Side-chain replacements in a minibinder directed at an AbiTii domain-containing protein

A histidine, able both to pack with its ring and to form hydrogen bonds, sits on a strand of the target, a bacterial AbiTii domain-containing protein. Leucines, a tyrosine and a tryptophan lie on the strands around it, and a helical stretch rich in glutamate borders the site.

The target has the sequence: MSAKLATKPSRALLRQLESMLDEVQTPECRHWLEQELEGYSLCSPLPWYRIIACRQRGHFLDLKTGKYLTCHINSQTLSQRDLAQIQFIYAREPAAHYLLQRNSGIEPWPEQLLEDYQEQLIPGHLCLQAWHEPVSSLREQLMEGIEHFISEYPKHAALQPQHGFKALRHQHWHI

The starting design, a helical minibinder of 72 residues, has the sequence: SREALYALAKAVRLAFRYVRTGDEELYRRIVAILRRLKPEELDFAQRIFEFMAREHGVDLEEVRRLFREARA

The binder's first helix runs past target Leu128 and the acidic residues Glu111, Glu115 and Glu119, while its third helix faces target Tyr68 and the histidine, His59. All structures and outcomes here come from computational prediction, and none is measured. Each mutant is compared with the parent sequence, meaning the best design up to that point.

1. Binder histidine 56 is changed to tryptophan. In the third helix, His56 hydrogen-bonds to target His59 and rests against target Trp131. The replacement is predicted to leave affinity for the target as it is, and is not kept. Trp56 retains the hydrogen bond but not the Trp131 contact; binder Lys10 gains a salt bridge to target Glu115, and binder Met52 leaves target Leu128. The indole NH plausibly stands in for a nitrogen of the histidine ring.

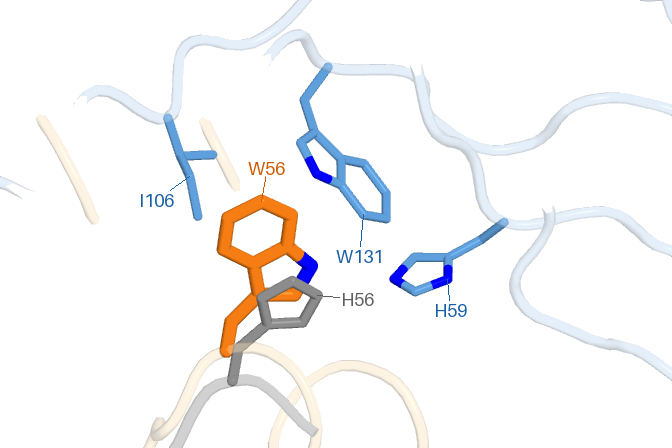
Binder histidine 56 (gray) to tryptophan (orange), with target His59, Ile106 and Trp131 in blue. These views use one predicted model apiece and draw its polar contacts as dashes; the discussion ignores those that don't recur across predictions.

2. Binder isoleucine 48, which lies against target Tyr68 from the third helix, is changed to leucine. In short, the prediction is no likely change in binding, and the parent sequence stands. Leu48 touches both Tyr68 and Leu128 of the target, while binder Phe16 shifts from target Pro108 to His59. The two aliphatic isomers appear to serve equally well.

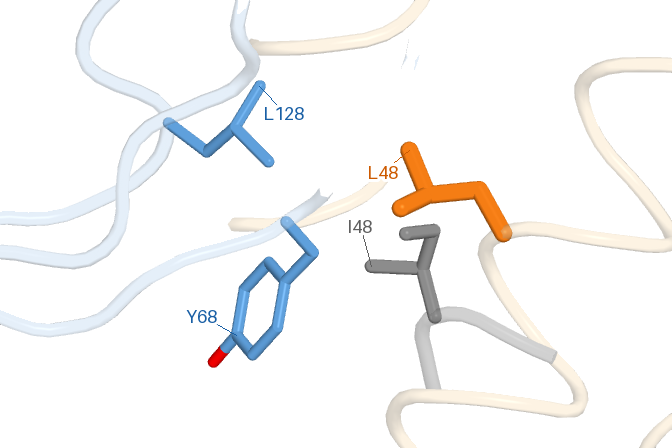
Binder isoleucine 48 to leucine, with target Tyr68 and Leu128.

3. Binder alanine 9, a first-helix residue in contact with target Leu128, is changed to phenylalanine. The computed result is a worse binder, and Ala9 stays. The mutant cannot be placed reliably on the target, so its contacts are unknown. A phenyl ring probably needs more room than the methyl group occupies.

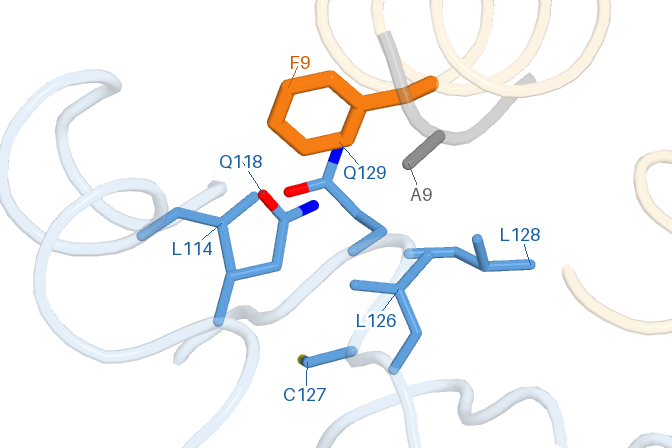
Binder alanine 9 to phenylalanine, with target residues including Leu114, Leu126 and Leu128.

4. Binder arginine 13 is changed to glutamate. From the first helix, Arg13 forms salt bridges with target Glu111 and Glu115 and lies along Glu111, Leu114 and Gln129. The replacement is predicted to weaken affinity and is discarded. No dependable arrangement of the complex emerges, and repulsion between the new carboxylate and the target's glutamates is a reasonable explanation.

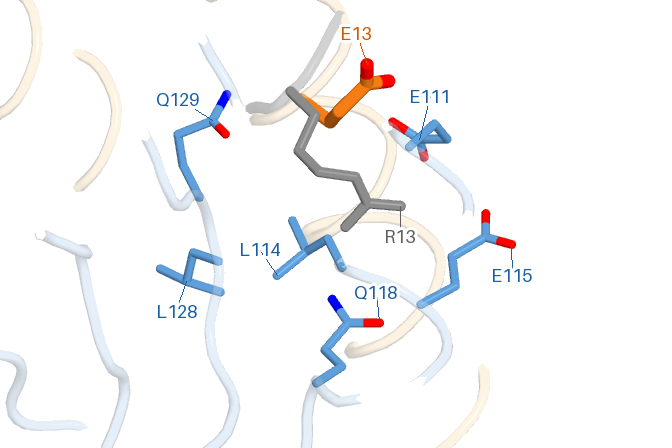
Binder arginine 13 to glutamate, laid onto the parent's pose, with target Glu111, Leu114, Glu115 and Gln129.

5. Binder arginine 13, with the same salt bridges and packing, is changed to asparagine. Put briefly, modelled binding is likely unchanged, and the arginine remains. Asn13 touches only target Leu114, but binder Lys10 pairs with target Glu111, and binder Val12 and Phe16 reach target Gln129 and Trp131, respectively. The arginine's salt bridges thus seem dispensable, which suggests that glutamate suffers mainly from its negative charge.

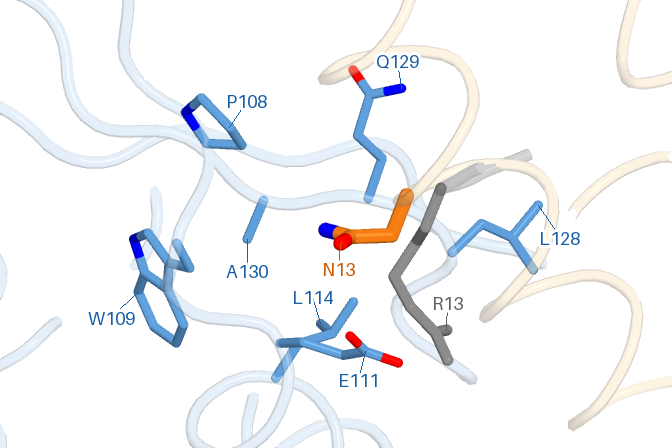
Binder arginine 13 to asparagine, with target residues including Glu111, Leu114 and Gln129.

6. Binder arginine 65, in the fourth helix and without lasting contact with the target, is changed to aspartate. The prediction is a better binder, which becomes the parent sequence. Asp65 is equally detached, but binder Arg13 leaves target Glu111 and Glu115 and hydrogen-bonds to target Gln118 and the backbone of Cys127 and Leu128. This rearrangement may underlie the gain, although the contacts do not show how a distant replacement would cause it.

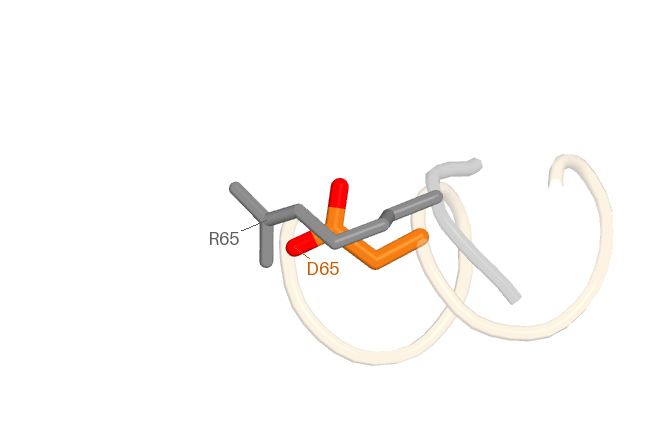
Binder arginine 65 to aspartate, with no target residue near enough to be drawn.

7. Binder alanine 32, a second-helix residue with no persistent target contact, is changed to arginine. Predicted affinity stays as it is, and the replacement is not adopted. Arg32 finds no partner on the target either, presumably because it lies away from the interface.

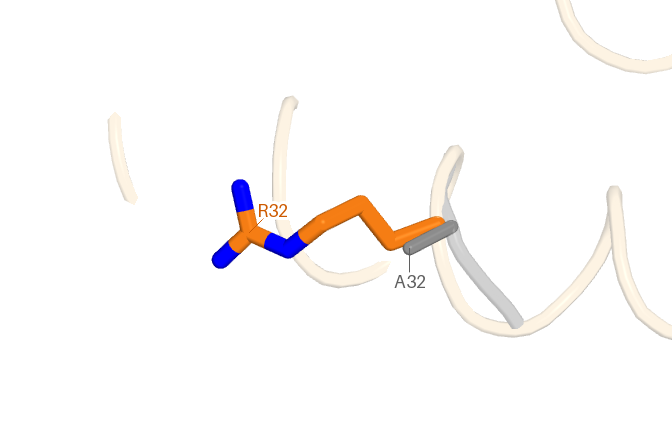
Binder alanine 32 to arginine, with no target residue within drawing range.

8. Binder arginine 47, which only grazes target Tyr68 from the third helix, is changed to glutamate. In sum, better binding is predicted, and Glu47 joins Asp65 in the parent sequence. The glutamate is just as marginal to Tyr68, and binder Tyr6 loses its packing against target Gln118, so the contacts do not explain the gain. An altered charge balance on this arginine-rich binder is one possibility.

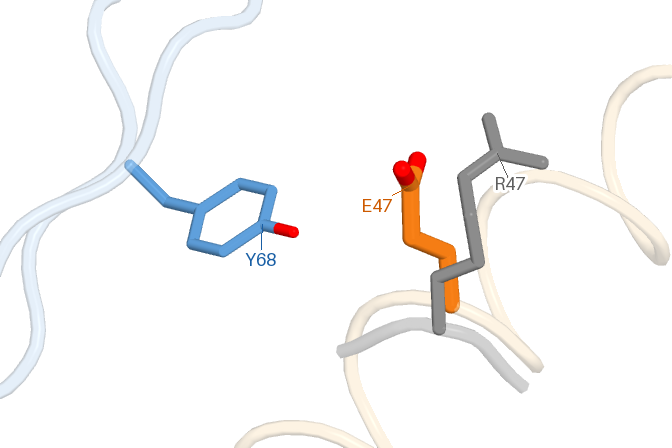
Binder arginine 47 to glutamate, with target Tyr68.

9. Binder alanine 32, still without a steady partner on the target, is changed to arginine in the new parent sequence. The computed outcome is no change in binding, so alanine is retained. Arg32 again stays clear of the target, as expected of a position outside the interface.

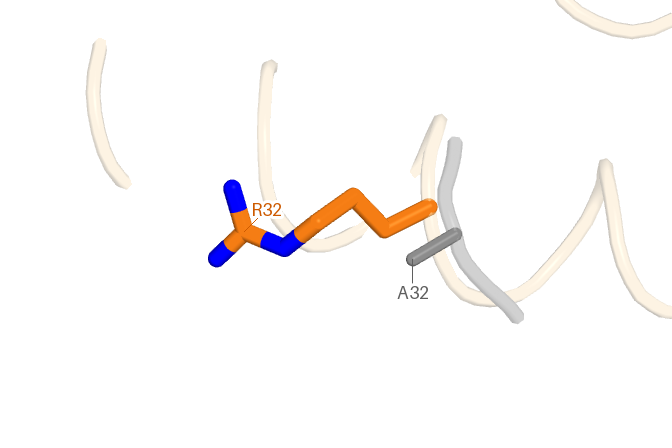
Binder alanine 32 to arginine, with no target residue close enough to appear.

10. Binder tyrosine 6 is changed to histidine. This first-helix tyrosine hydrogen-bonds to target Glu119 and packs against Glu119 and Leu126. The replacement greatly weakens predicted affinity and is rejected. His6 keeps the Glu119 contacts and touches target Gln118, but misses Leu126. Binder Leu5 and Lys10 lose target Leu61 and Glu111, respectively, and binder Arg13 turns from Gln118 back to the target's glutamates. The hydrogen bond alone seems insufficient, and the larger ring may be needed to cover Leu126.

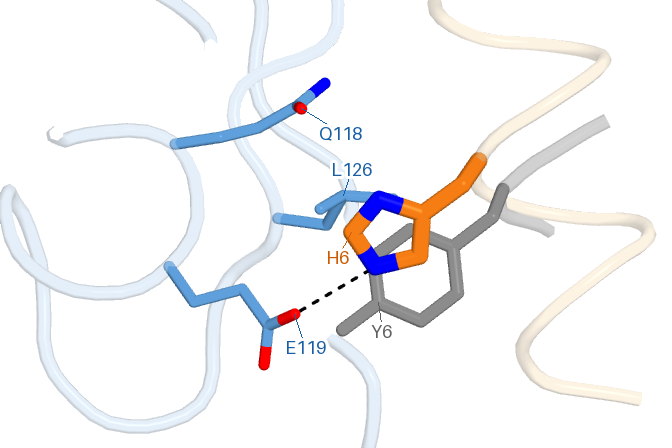
Binder tyrosine 6 to histidine, with target Gln118, Glu119 and Leu126.

11. Binder histidine 56, hydrogen-bonded to target His59, is changed to leucine. In short, much worse binding is expected, and His56 stays. Leu56 makes no stable contact, and binder Arg13 trades its hydrogen bonds to target Gln118, Cys127 and Leu128 for contacts with Glu111 and Gln129. Unlike the tolerated tryptophan, leucine has no side-chain group that can bond to His59, which probably accounts for the difference.

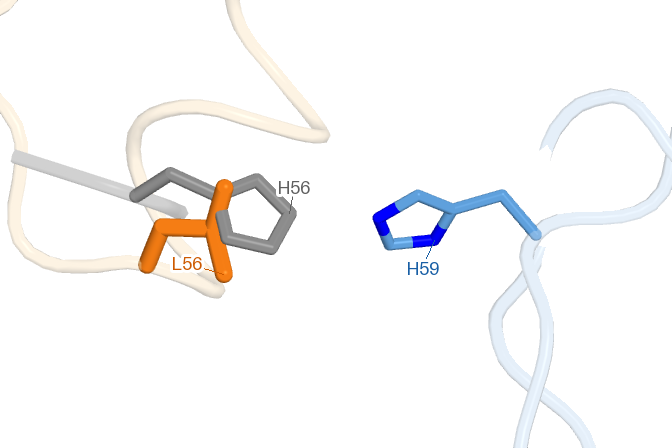
Binder histidine 56 to leucine, with target His59.

12. Binder arginine 13 is changed to tryptophan. In this parent sequence, Arg13 touches target Leu114 and hydrogen-bonds to Gln118 and the backbone of Cys127 and Leu128. The modelled result is a far worse binder, which is set aside. Trp13 lies against target Glu111 and Leu114 and bonds to the backbone of Trp109 instead. Since the small asparagine is tolerated in the starting design, the bulk of the indole may matter as well as the lost bonds.

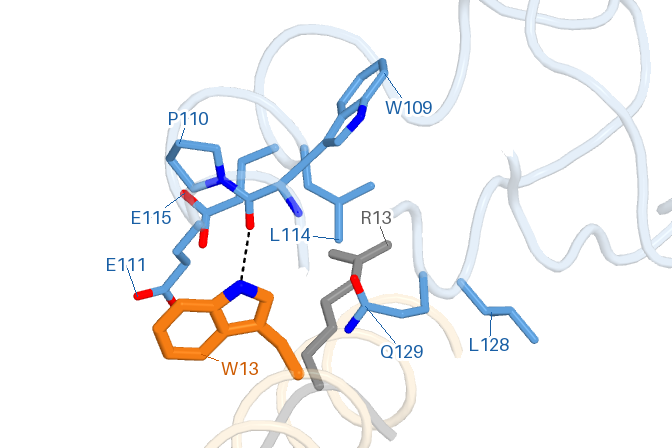
Binder arginine 13 to tryptophan, with target residues including Trp109, Glu111, Leu114 and Leu128.

13. Binder histidine 56, the hydrogen-bond partner of target His59, is changed to lysine. Affinity is predicted to fall sharply, and the parent sequence is unaltered. Lys56 only brushes His59. Binder Tyr6 and Lys10 gain contacts with target Gln118 and Glu115, respectively, while binder Leu5 loses target Leu61. Polarity alone appears inadequate, perhaps because a flexible chain does not hold its nitrogen in place as a ring does.

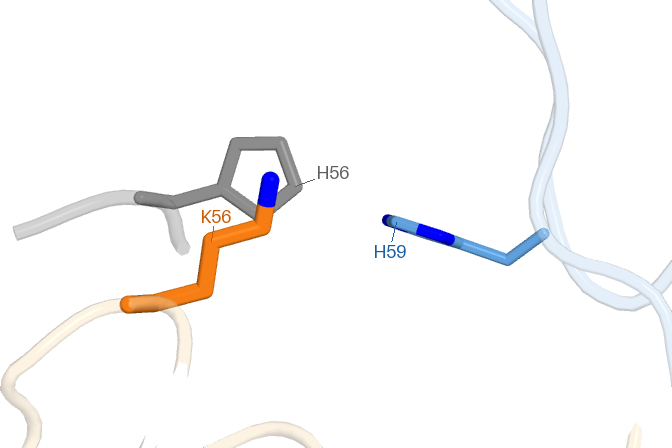
Binder histidine 56 to lysine, with target His59.

14. Binder methionine 52, which reaches from the third helix to target His59 and Leu128, is changed to glutamine. The prediction, in brief, is much worse binding, and methionine is retained. The mutant adopts no trustworthy position on the target. Glutamine is close to methionine in length, so the likely fault is a polar amide in a place that suits a hydrophobic group.

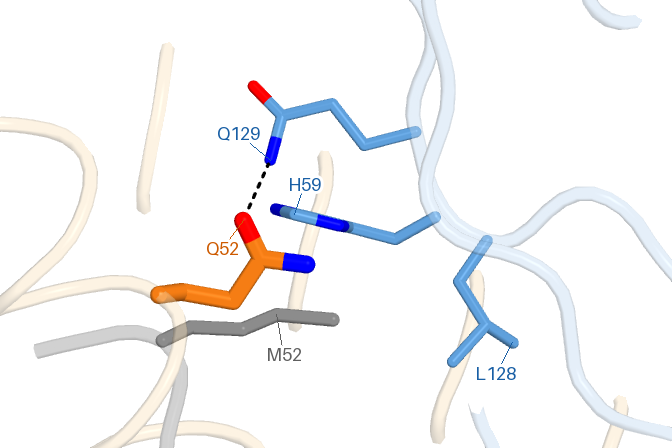
Binder methionine 52 to glutamine, with target His59, Leu128 and Gln129.

15. Binder phenylalanine 51, whose ring meets target Tyr68 from the third helix, is changed to alanine. The computed result is a better binder, and Ala51 enters the parent sequence. Alanine still touches Tyr68, binder Met52 now packs there too, and binder Glu55 hydrogen-bonds to target Tyr68 and Thr70. Removing the ring plausibly lets these neighbours settle closer to the target strand.

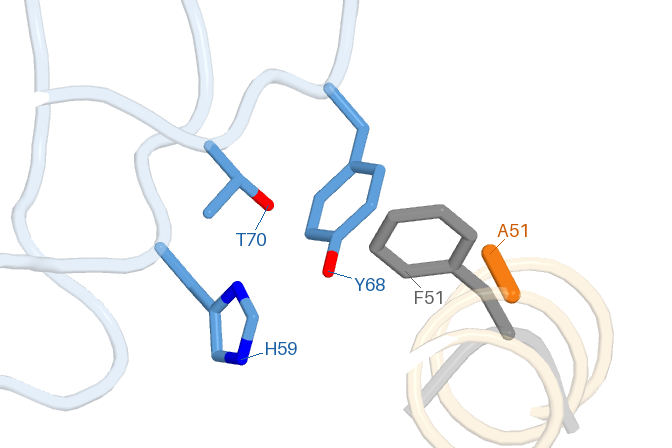
Binder phenylalanine 51 to alanine, with target His59, Tyr68 and Thr70.

16. Binder methionine 52, now in contact with target His59, Tyr68 and Leu128, is changed to tryptophan. The replacement is predicted to weaken affinity severely and is dropped. Trp52 holds only Tyr68, and binder Val12 loses target Leu128. Binder Arg13 gives up its bonds to target Gln118 and Cys127, pairing with Glu111 and resting against Leu128. Taken with glutamine, this suggests that the position needs a slim, pliable shape as well as hydrophobicity.

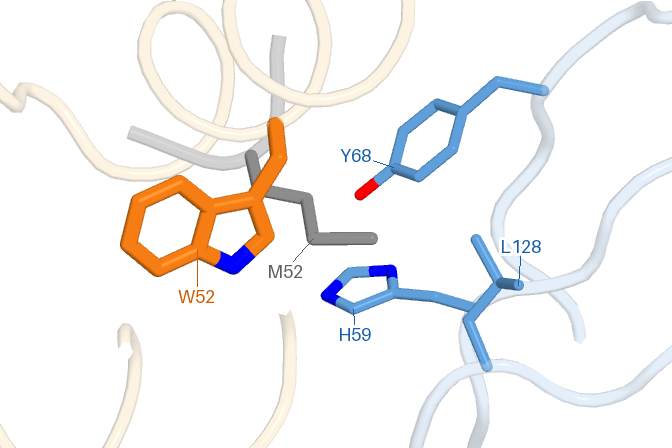
Binder methionine 52 to tryptophan, with target His59, Tyr68 and Leu128.

17. Binder arginine 2, which forms a salt bridge with target Glu119 at the start of the first helix, is changed to tyrosine. In sum, no change in binding is expected, and Arg2 stays. Tyr2 has no lasting target contact, so the salt bridge probably contributes little, as is common for ion pairs exposed to water.

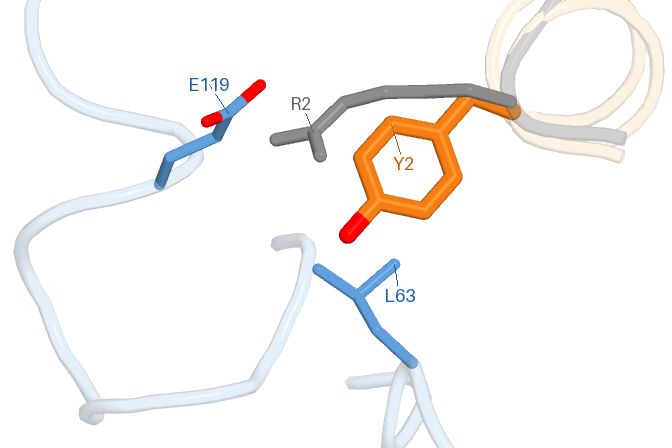
Binder arginine 2 to tyrosine, with target Leu63 and Glu119.

18. Binder isoleucine 48, packed against target Tyr68, is changed to glutamine. The prediction is a far worse binder, and isoleucine is kept. Gln48 merely skims target Leu61 and Tyr68, although binder Glu55 gains packing against target Thr70. Because leucine is tolerated here, the loss of hydrophobic character is the probable cause.

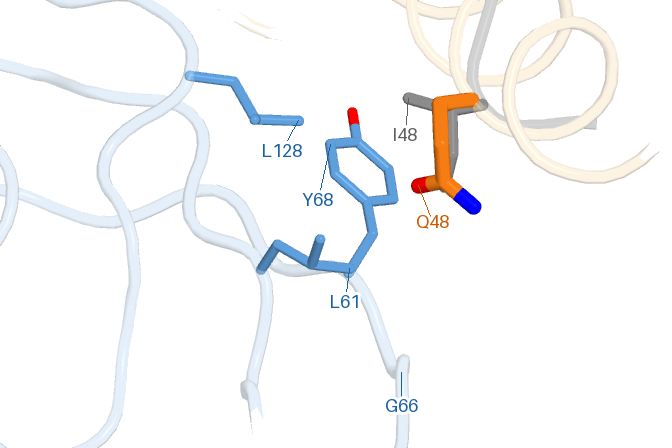
Binder isoleucine 48 to glutamine, with target Leu61, Gly66, Tyr68 and Leu128.

The best design overall combines arginine 47 to glutamate, phenylalanine 51 to alanine and arginine 65 to aspartate. It is predicted to bind far better than the starting design, and its interface is modelled with confidence.

Its sequence is: SREALYALAKAVRLAFRYVRTGDEELYRRIVAILRRLKPEELDFAQEIFEAMAREHGVDLEEVRDLFREARA

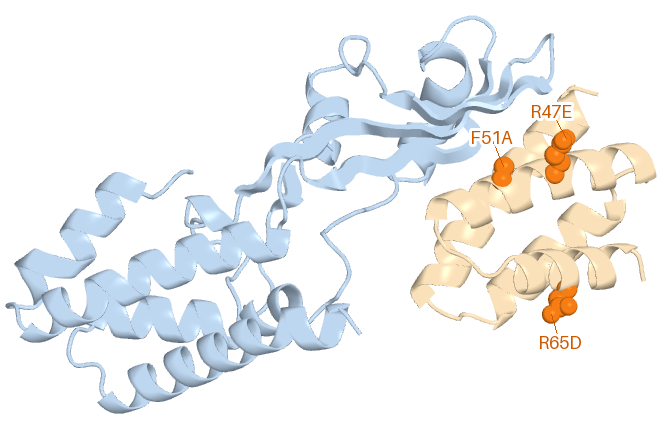
The final complex, with the target in pale blue, the binder in pale orange and the side chains that differ from the start as orange spheres.

The predictions favor a binder that covers the target's strands with closely fitting hydrophobic side chains and places hydrogen bonds around them. On the binder's third helix, this means isoleucine or leucine at 48 against target Tyr68, and methionine at 52 among target His59, Tyr68 and Leu128. Alanine is preferred to phenylalanine at 51, and position 56 calls for a ring that can hydrogen-bond to target His59. On the first helix, the favored residues are tyrosine at 6, spanning target Glu119 and Leu126, a small residue at 9 over target Leu128, and arginine at 13, reaching target Gln118 and the nearby backbone, although asparagine does as well in the starting design.

The predictions disfavor bulky aromatics at binder positions 9, 13 and 52, negative charge at 13, polar amides at 48 and 52, histidine at 6, and leucine or lysine at 56. They are indifferent to the replacements tried at 2 and 32, and they prefer acidic residues to arginine at 47 and 65, for reasons that direct contacts do not reveal.